Biochemist: How does a nanobody cover a patch of helix-borne aromatic rings while accommodating the charged residues around it? The target is a DUF4214 domain-containing protein from Massilia, possibly just one domain of it.

Target: MERIAFADQAVALDIDGVAAQAYRIYRAAFDRTPDLAGLGYWIDRLDHDASLRDIAAGFAGSKEFADLYGSAPGNADIVLRLYHNILHREPDAGGYAYWVGILDNKQATLPYVLAFFSDSPENQDGVAALIGNGIVYTPYGG

Starting nanobody: QVQLVESGGGLVQPGRSLRLSCAASGYTLSRYGLAWYRQAPGKQRELVASIFTDGFTIYADSVKGRFTISRDNGKNTVYLQMNSLKPEDTAVYYCNVVLLDYWGQGTQVTVSS

Folding the sequences together gives this model.
Amino acid sequence: MERIAFADQAVALDIDGVAAQAYRIYRAAFDRTPDLAGLGYWIDRLDHDASLRDIAAGFAGSKEFADLYGSAPGNADIVLRLYHNILHREPDAGGYAYWVGILDNKQATLPYVLAFFSDSPENQDGVAALIGNGIVYTPYGG
Amino acid sequence: QVQLVESGGGLVQPGRSLRLSCAASGYTLSRYGLAWYRQAPGKQRELVASIFTDGFTIYADSVKGRFTISRDNGKNTVYLQMNSLKPEDTAVYYCNVVLLDYWGQGTQVTVSS
């Protein structure tokens, strides 16, 4: 019901479902509109064998992520970029110290933090207008 | 507008327990990570505990095993159960919505004989 198939594309209609999660984290991680084929791949992963944290690990370990964030970025720089790219604002001093401390002390992993920022209400609300008419993607494997 | 109201503080003897509550209006807390901080006189505010939307929790080393953070999304409230209280737990306790710069007014906890 929530997916409409066409000859070479599909549309996911449920903005609260896994296709929306894939859209948000893809856009969040790379600070750009997801390409249809890449989005289709990650939607397929979420449909079958991966959690949001699993695909967050895929994004965090990707070459594109390394190109954007550096191959060995410091946690302070990572947190700043998460605020800028996902929330589109500066962190307050308390929020910055909180997340840097979480990563520095290994209390949570980078994929977990990326997934958390991506799935935050602030990012969901900021993306809602972009996906309100559905999420177009190229189905993976087809 | 968002309001966070902490309650449940007070004066207690060492070894006793208190349960702090933080209720929100203007926000549905279930979509957010939540944290308790504390600030003793002359010291910087420090993280005590966090609870995330998926139930994951983080505790400061100084409170592990004594404090428990929990949430009741039906009541739009986060709790901090503080057992085996010590004088060094004396502070104003604040709740905070993770990723947002929204703070309550704080509730005083004083542990002394």

Structural biologist: Burying rings takes a close fit, and burying charges takes partners to replace water. Every structure and outcome I describe is predicted rather than measured. Numbering runs sequentially along each chain, without an antibody scheme.

Biochemist: What does the binder substitution V98D do in CDR3?

Structural biologist: It comes out behind in the prediction. Valine rests against the target's Tyr98, Trp99 and Phe116, whereas aspartate yields no reliable pose. Stripping water from a carboxylate beside those rings is probably costly.

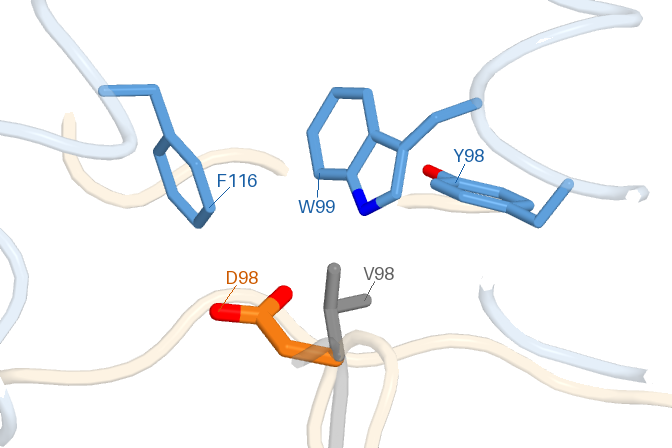
V98D laid onto the parent's pose, with the old side chain gray, the new one orange, and target Tyr98, Trp99 and Phe116 blue. Here and below, any dashes link polar atoms that lie close in one sampled model; a bond that most other predictions lack is treated as absent in the text.

Biochemist: And G33S, F56G and V98R together?

Structural biologist: That variant is a poorer predicted binder. In the parent sequence, Gly33 grazes target Phe116, Phe56 covers target Tyr112, and Val98 meets the rings. The variant cannot be placed with confidence; added polarity or the missing ring could be responsible.

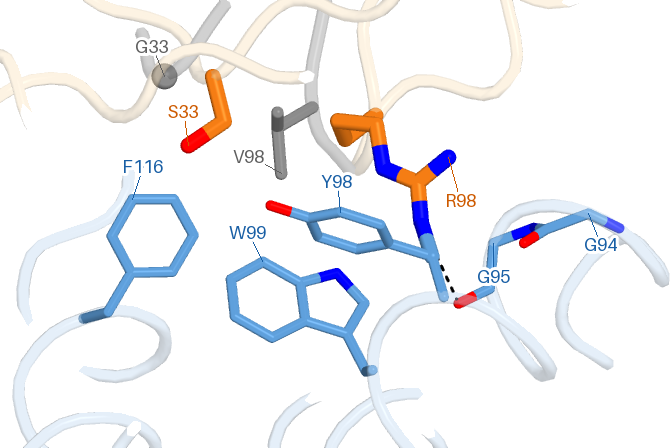
V98R and G33S with target Tyr98, Trp99 and Phe116.

Biochemist: What about F52Y with L100E?

Structural biologist: The prediction puts it behind. Binder Phe52, in CDR2, lies against target Tyr98, Trp99 and Phe116, while binder Leu100 skims target Glu122. The new pose is uncertain, so a buried hydroxyl and repulsion between glutamates are only possible explanations.

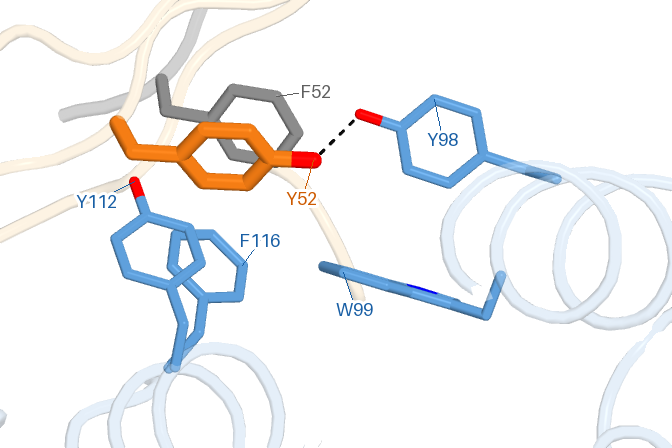
F52Y with target Tyr98, Trp99, Tyr112 and Phe116.

Biochemist: How does V98M fare?

Structural biologist: It is a far better predicted binder and becomes the parent sequence. Methionine meets the same three target rings as valine, and binder Asp101 gains a salt bridge to target Arg89. The longer, flexible chain may fill the space more snugly in this background.

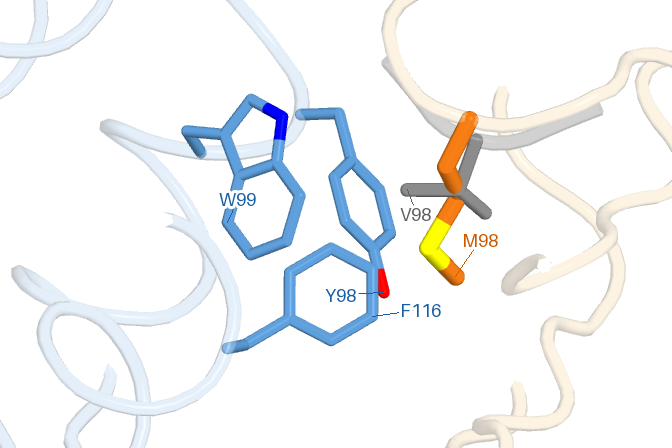
V98M with target Tyr98, Trp99 and Phe116.

Biochemist: And its neighbour, L99E?

Structural biologist: That comes out far behind in the prediction. Binder Leu99 nestles among target Tyr83, Trp99, Phe116 and Phe117, its backbone hydrogen-bonded to target Arg89. Glutamate leaves no dependable pose, suggesting that this parent relies on that hydrophobic anchor.

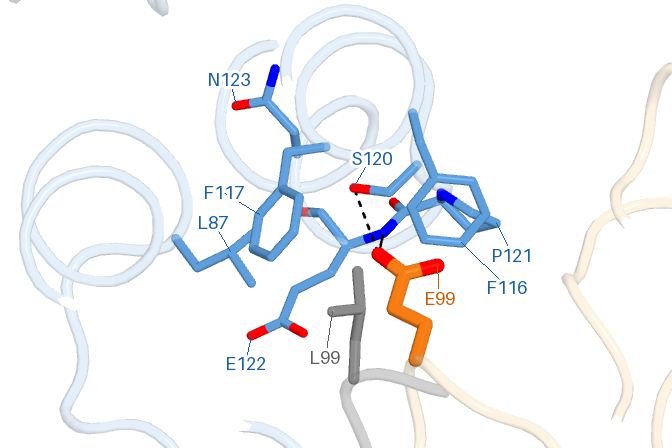
L99E with target Phe116, Phe117 and Glu122.

Biochemist: What happens with G33L and L99E together?

Structural biologist: The pair comes out ahead in the prediction, and both are carried forward. Where glycine hardly reaches the target, Leu33 in CDR1 contacts its Tyr98, Trp99 and Phe116. The pose shifts, and binder Glu99 retains only target Phe116. Binder Met98 leaves target Trp99 and Phe116, binder Asp101 loses its salt bridge, and binder Tyr59 gains a backbone hydrogen bond to target Gln107. Since L99E alone does badly, leucine makes the difference, probably by providing an alternative anchor.

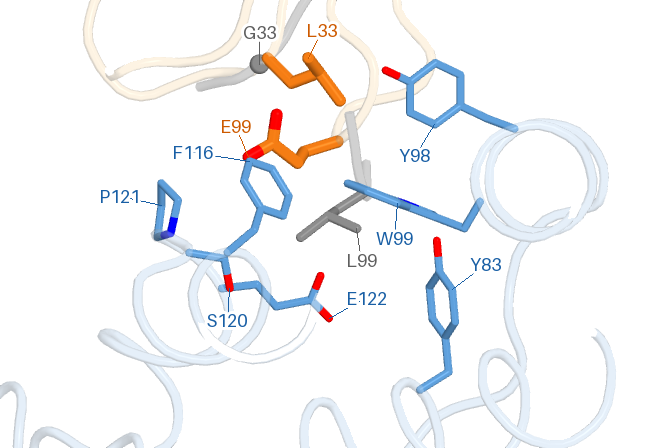
G33L and L99E with target Tyr83, Tyr98, Trp99 and Phe116.

Biochemist: What of R31K with F56G?

Structural biologist: It is a much poorer predicted binder. Binder Arg31 leans on target Pro121 and binder Phe56 on target Tyr112, but their replacements scarcely reach those partners. Lost packing is the likely cost, though this variant alone cannot apportion it.

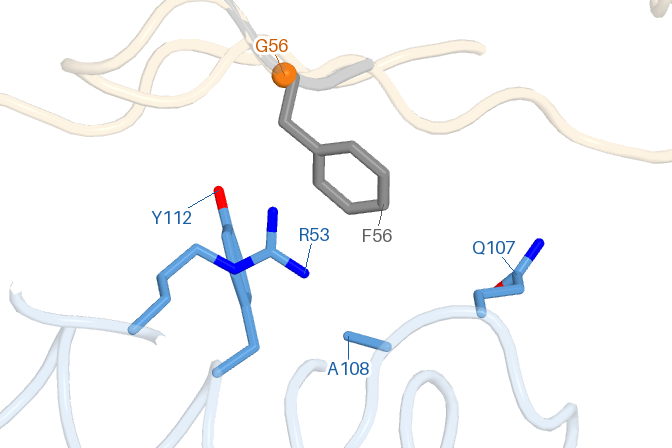
F56G with target Arg53, Gln107 and Tyr112.

Biochemist: And S50T, F52L and E99D?

Structural biologist: Together they fall far behind in the prediction. Binder Ser50 hydrogen-bonds to target Tyr98, binder Phe52 now spans target Tyr98, Trp99, Tyr112 and Phe116, and binder Glu99 touches that last ring. The substitutions look conservative, but each alters shape, and no trustworthy pose emerges to show which matters.

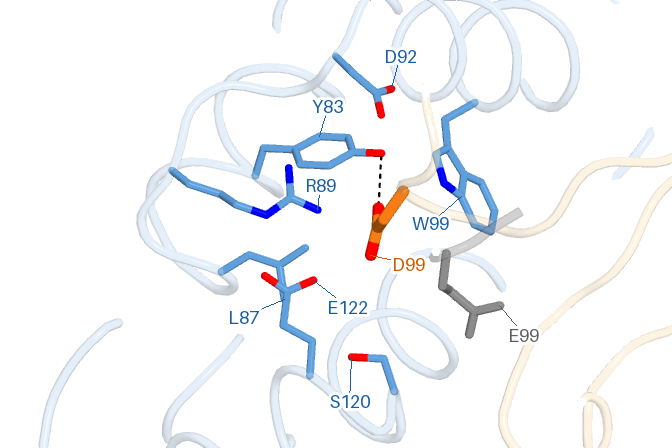
E99D with target Arg89, Asp92 and Trp99.

Biochemist: How about Y32L, Y59L and D101Y?

Structural biologist: The result is a far poorer predicted binder. Binder position 32 loses its hold on target Pro121, and position 59 its backbone bond to target Gln107. Binder Tyr101 settles against target Asp92, removing a close pairing of negative charges, but any relief seems outweighed.

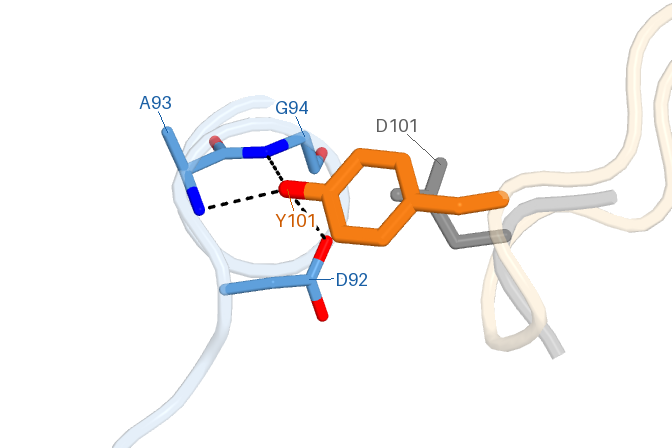
D101Y with target Asp92, Ala93 and Gly94.

Biochemist: What do L34V, Y59F and M98V give?

Structural biologist: A better predicted binder, which becomes the parent sequence. Binder position 34 has no lasting target contact either way, and Phe59 keeps the backbone bond to target Gln107. Valine, like methionine in the shifted pose, touches just target Tyr98, while binder Asp101 gains packing against target Asp92. These small differences do not clearly explain the gain.

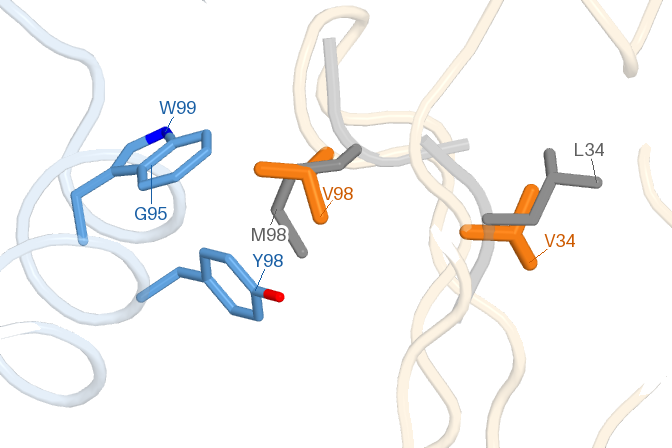
M98V and L34V with target Gly95, Tyr98 and Trp99.

Biochemist: And R31K with F59Y?

Structural biologist: It comes out about level in the prediction, so the parent stays. Lysine only brushes target Pro121, and tyrosine preserves the backbone bond to target Gln107. R31K thus seems tolerable, which points to F56G as the likelier cause of their earlier joint loss.

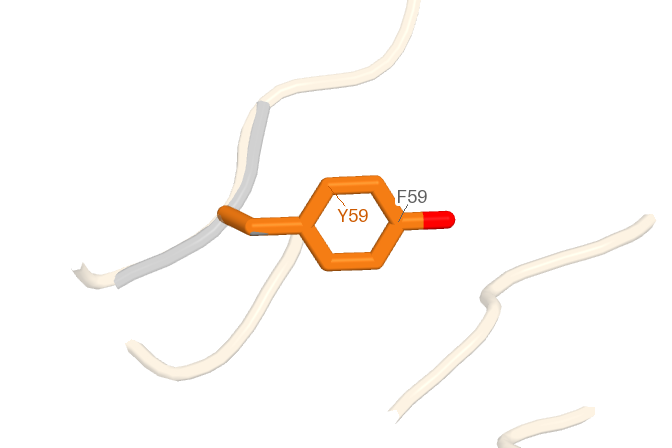
F59Y, with no target residue near enough to be drawn.

Biochemist: What about S50I and I58V in CDR2?

Structural biologist: The prediction places that variant far behind. Isoleucine lacks the hydroxyl that serine offers target Tyr98, and valine shortens a side chain lying against target Ile102 and Gln107. Without a credible pose, either could be the cause.

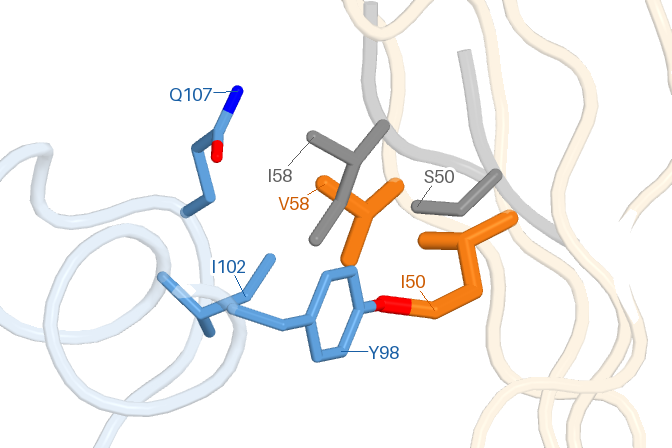
S50I and I58V with target Tyr98, Ile102 and Gln107.

Biochemist: How does F52R do?

Structural biologist: It is a much poorer predicted binder. Of the target rings around the phenylalanine, arginine keeps only Phe116, and it brings positive charge near target Arg53. Binder Asp54 also loses packing against target Tyr112. Repulsion probably compounds the poorer fit.

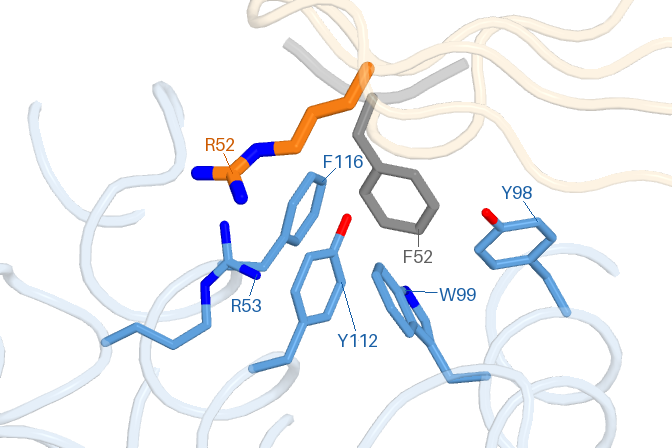
F52R with target Arg53, Tyr112 and Phe116.

Biochemist: And Y32G, S50D and F52W?

Structural biologist: They come out far behind in the prediction. Binder Trp52 reaches further, to target Ala108 and Val113, both it and Asp50 hydrogen-bond to target Tyr98, and binder Phe56 picks up target Arg53. But glycine abandons target Pro121, binder Asp54 loses its hydrogen bond and packing with target Tyr112, and the backbone bond to target Gln107 goes. The larger ring may displace its neighbours, though its effect is not isolated.

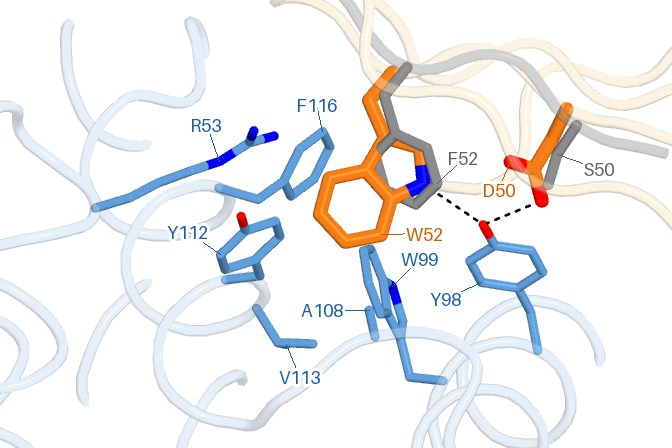
F52W and S50D with target Tyr98, Ala108, Tyr112 and Val113.

Biochemist: What does F59N do?

Structural biologist: Predicted binding is about unchanged, and the parent is kept. The backbone bond to target Gln107 fades to a glancing contact, suggesting that neither this bond nor the ring is essential.

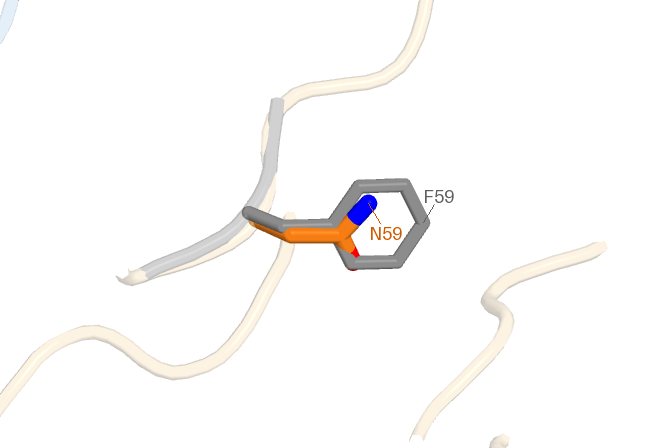
F59N, with no target residue within drawing distance.

Biochemist: And D101K?

Structural biologist: It roughly ties with the parent in the prediction and is not adopted. Both side chains rest against target Asp92, but lysine exchanges a like-charge encounter there for one with target Arg89. The effects may cancel.

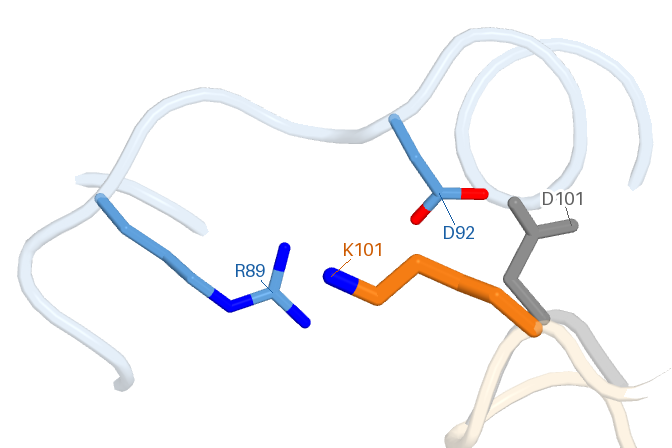
D101K with target Arg89 and Asp92.

Biochemist: Which sequence is best overall?

Structural biologist: The one carrying G33L, L34V, Y59F and L99E, with position 98 back at valine. It is a far better predicted binder than the start, with a confidently modelled interface.

Its sequence: QVQLVESGGGLVQPGRSLRLSCAASGYTLSRYLVAWYRQAPGKQRELVASIFTDGFTIFADSVKGRFTISRDNGKNTVYLQMNSLKPEDTAVYYCNVVELDYWGQGTQVTVSS

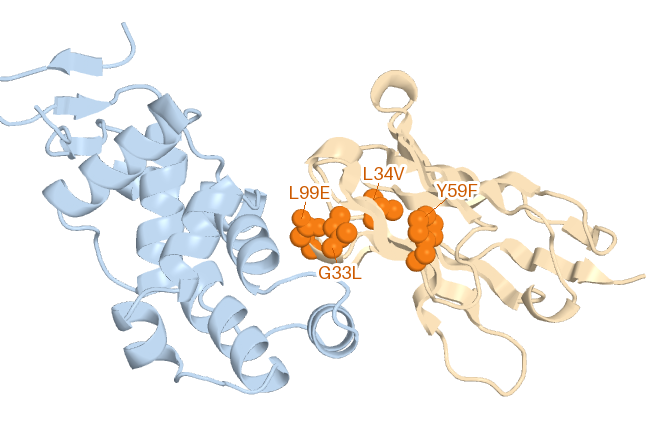
The whole final complex, with the target pale blue, the binder pale orange, and side chains that differ from the start as orange spheres.

Biochemist: So what does this target want from a binder?

Structural biologist: The predictions favor hydrophobic cover for its Tyr98, Trp99 and Phe116, supplied by binder Leu33 and Phe52, with valine or methionine at 98. Glutamate at binder position 99 is accommodated only alongside Leu33.

Around that core, they favor keeping small, polar Ser50 against target Tyr98, Asp54 paired with target Arg53 and Tyr112, Phe56 over target Tyr112, Ile58 against target Ile102, and Tyr32 on target Pro121. That advice is less certain, resting on contacts and combined substitutions.

Binder positions 31, 59 and 101 allow some latitude. The predictions argue against putting charge into the aromatic core, especially arginine at binder position 52, and against stripping away the binder's flanking rings.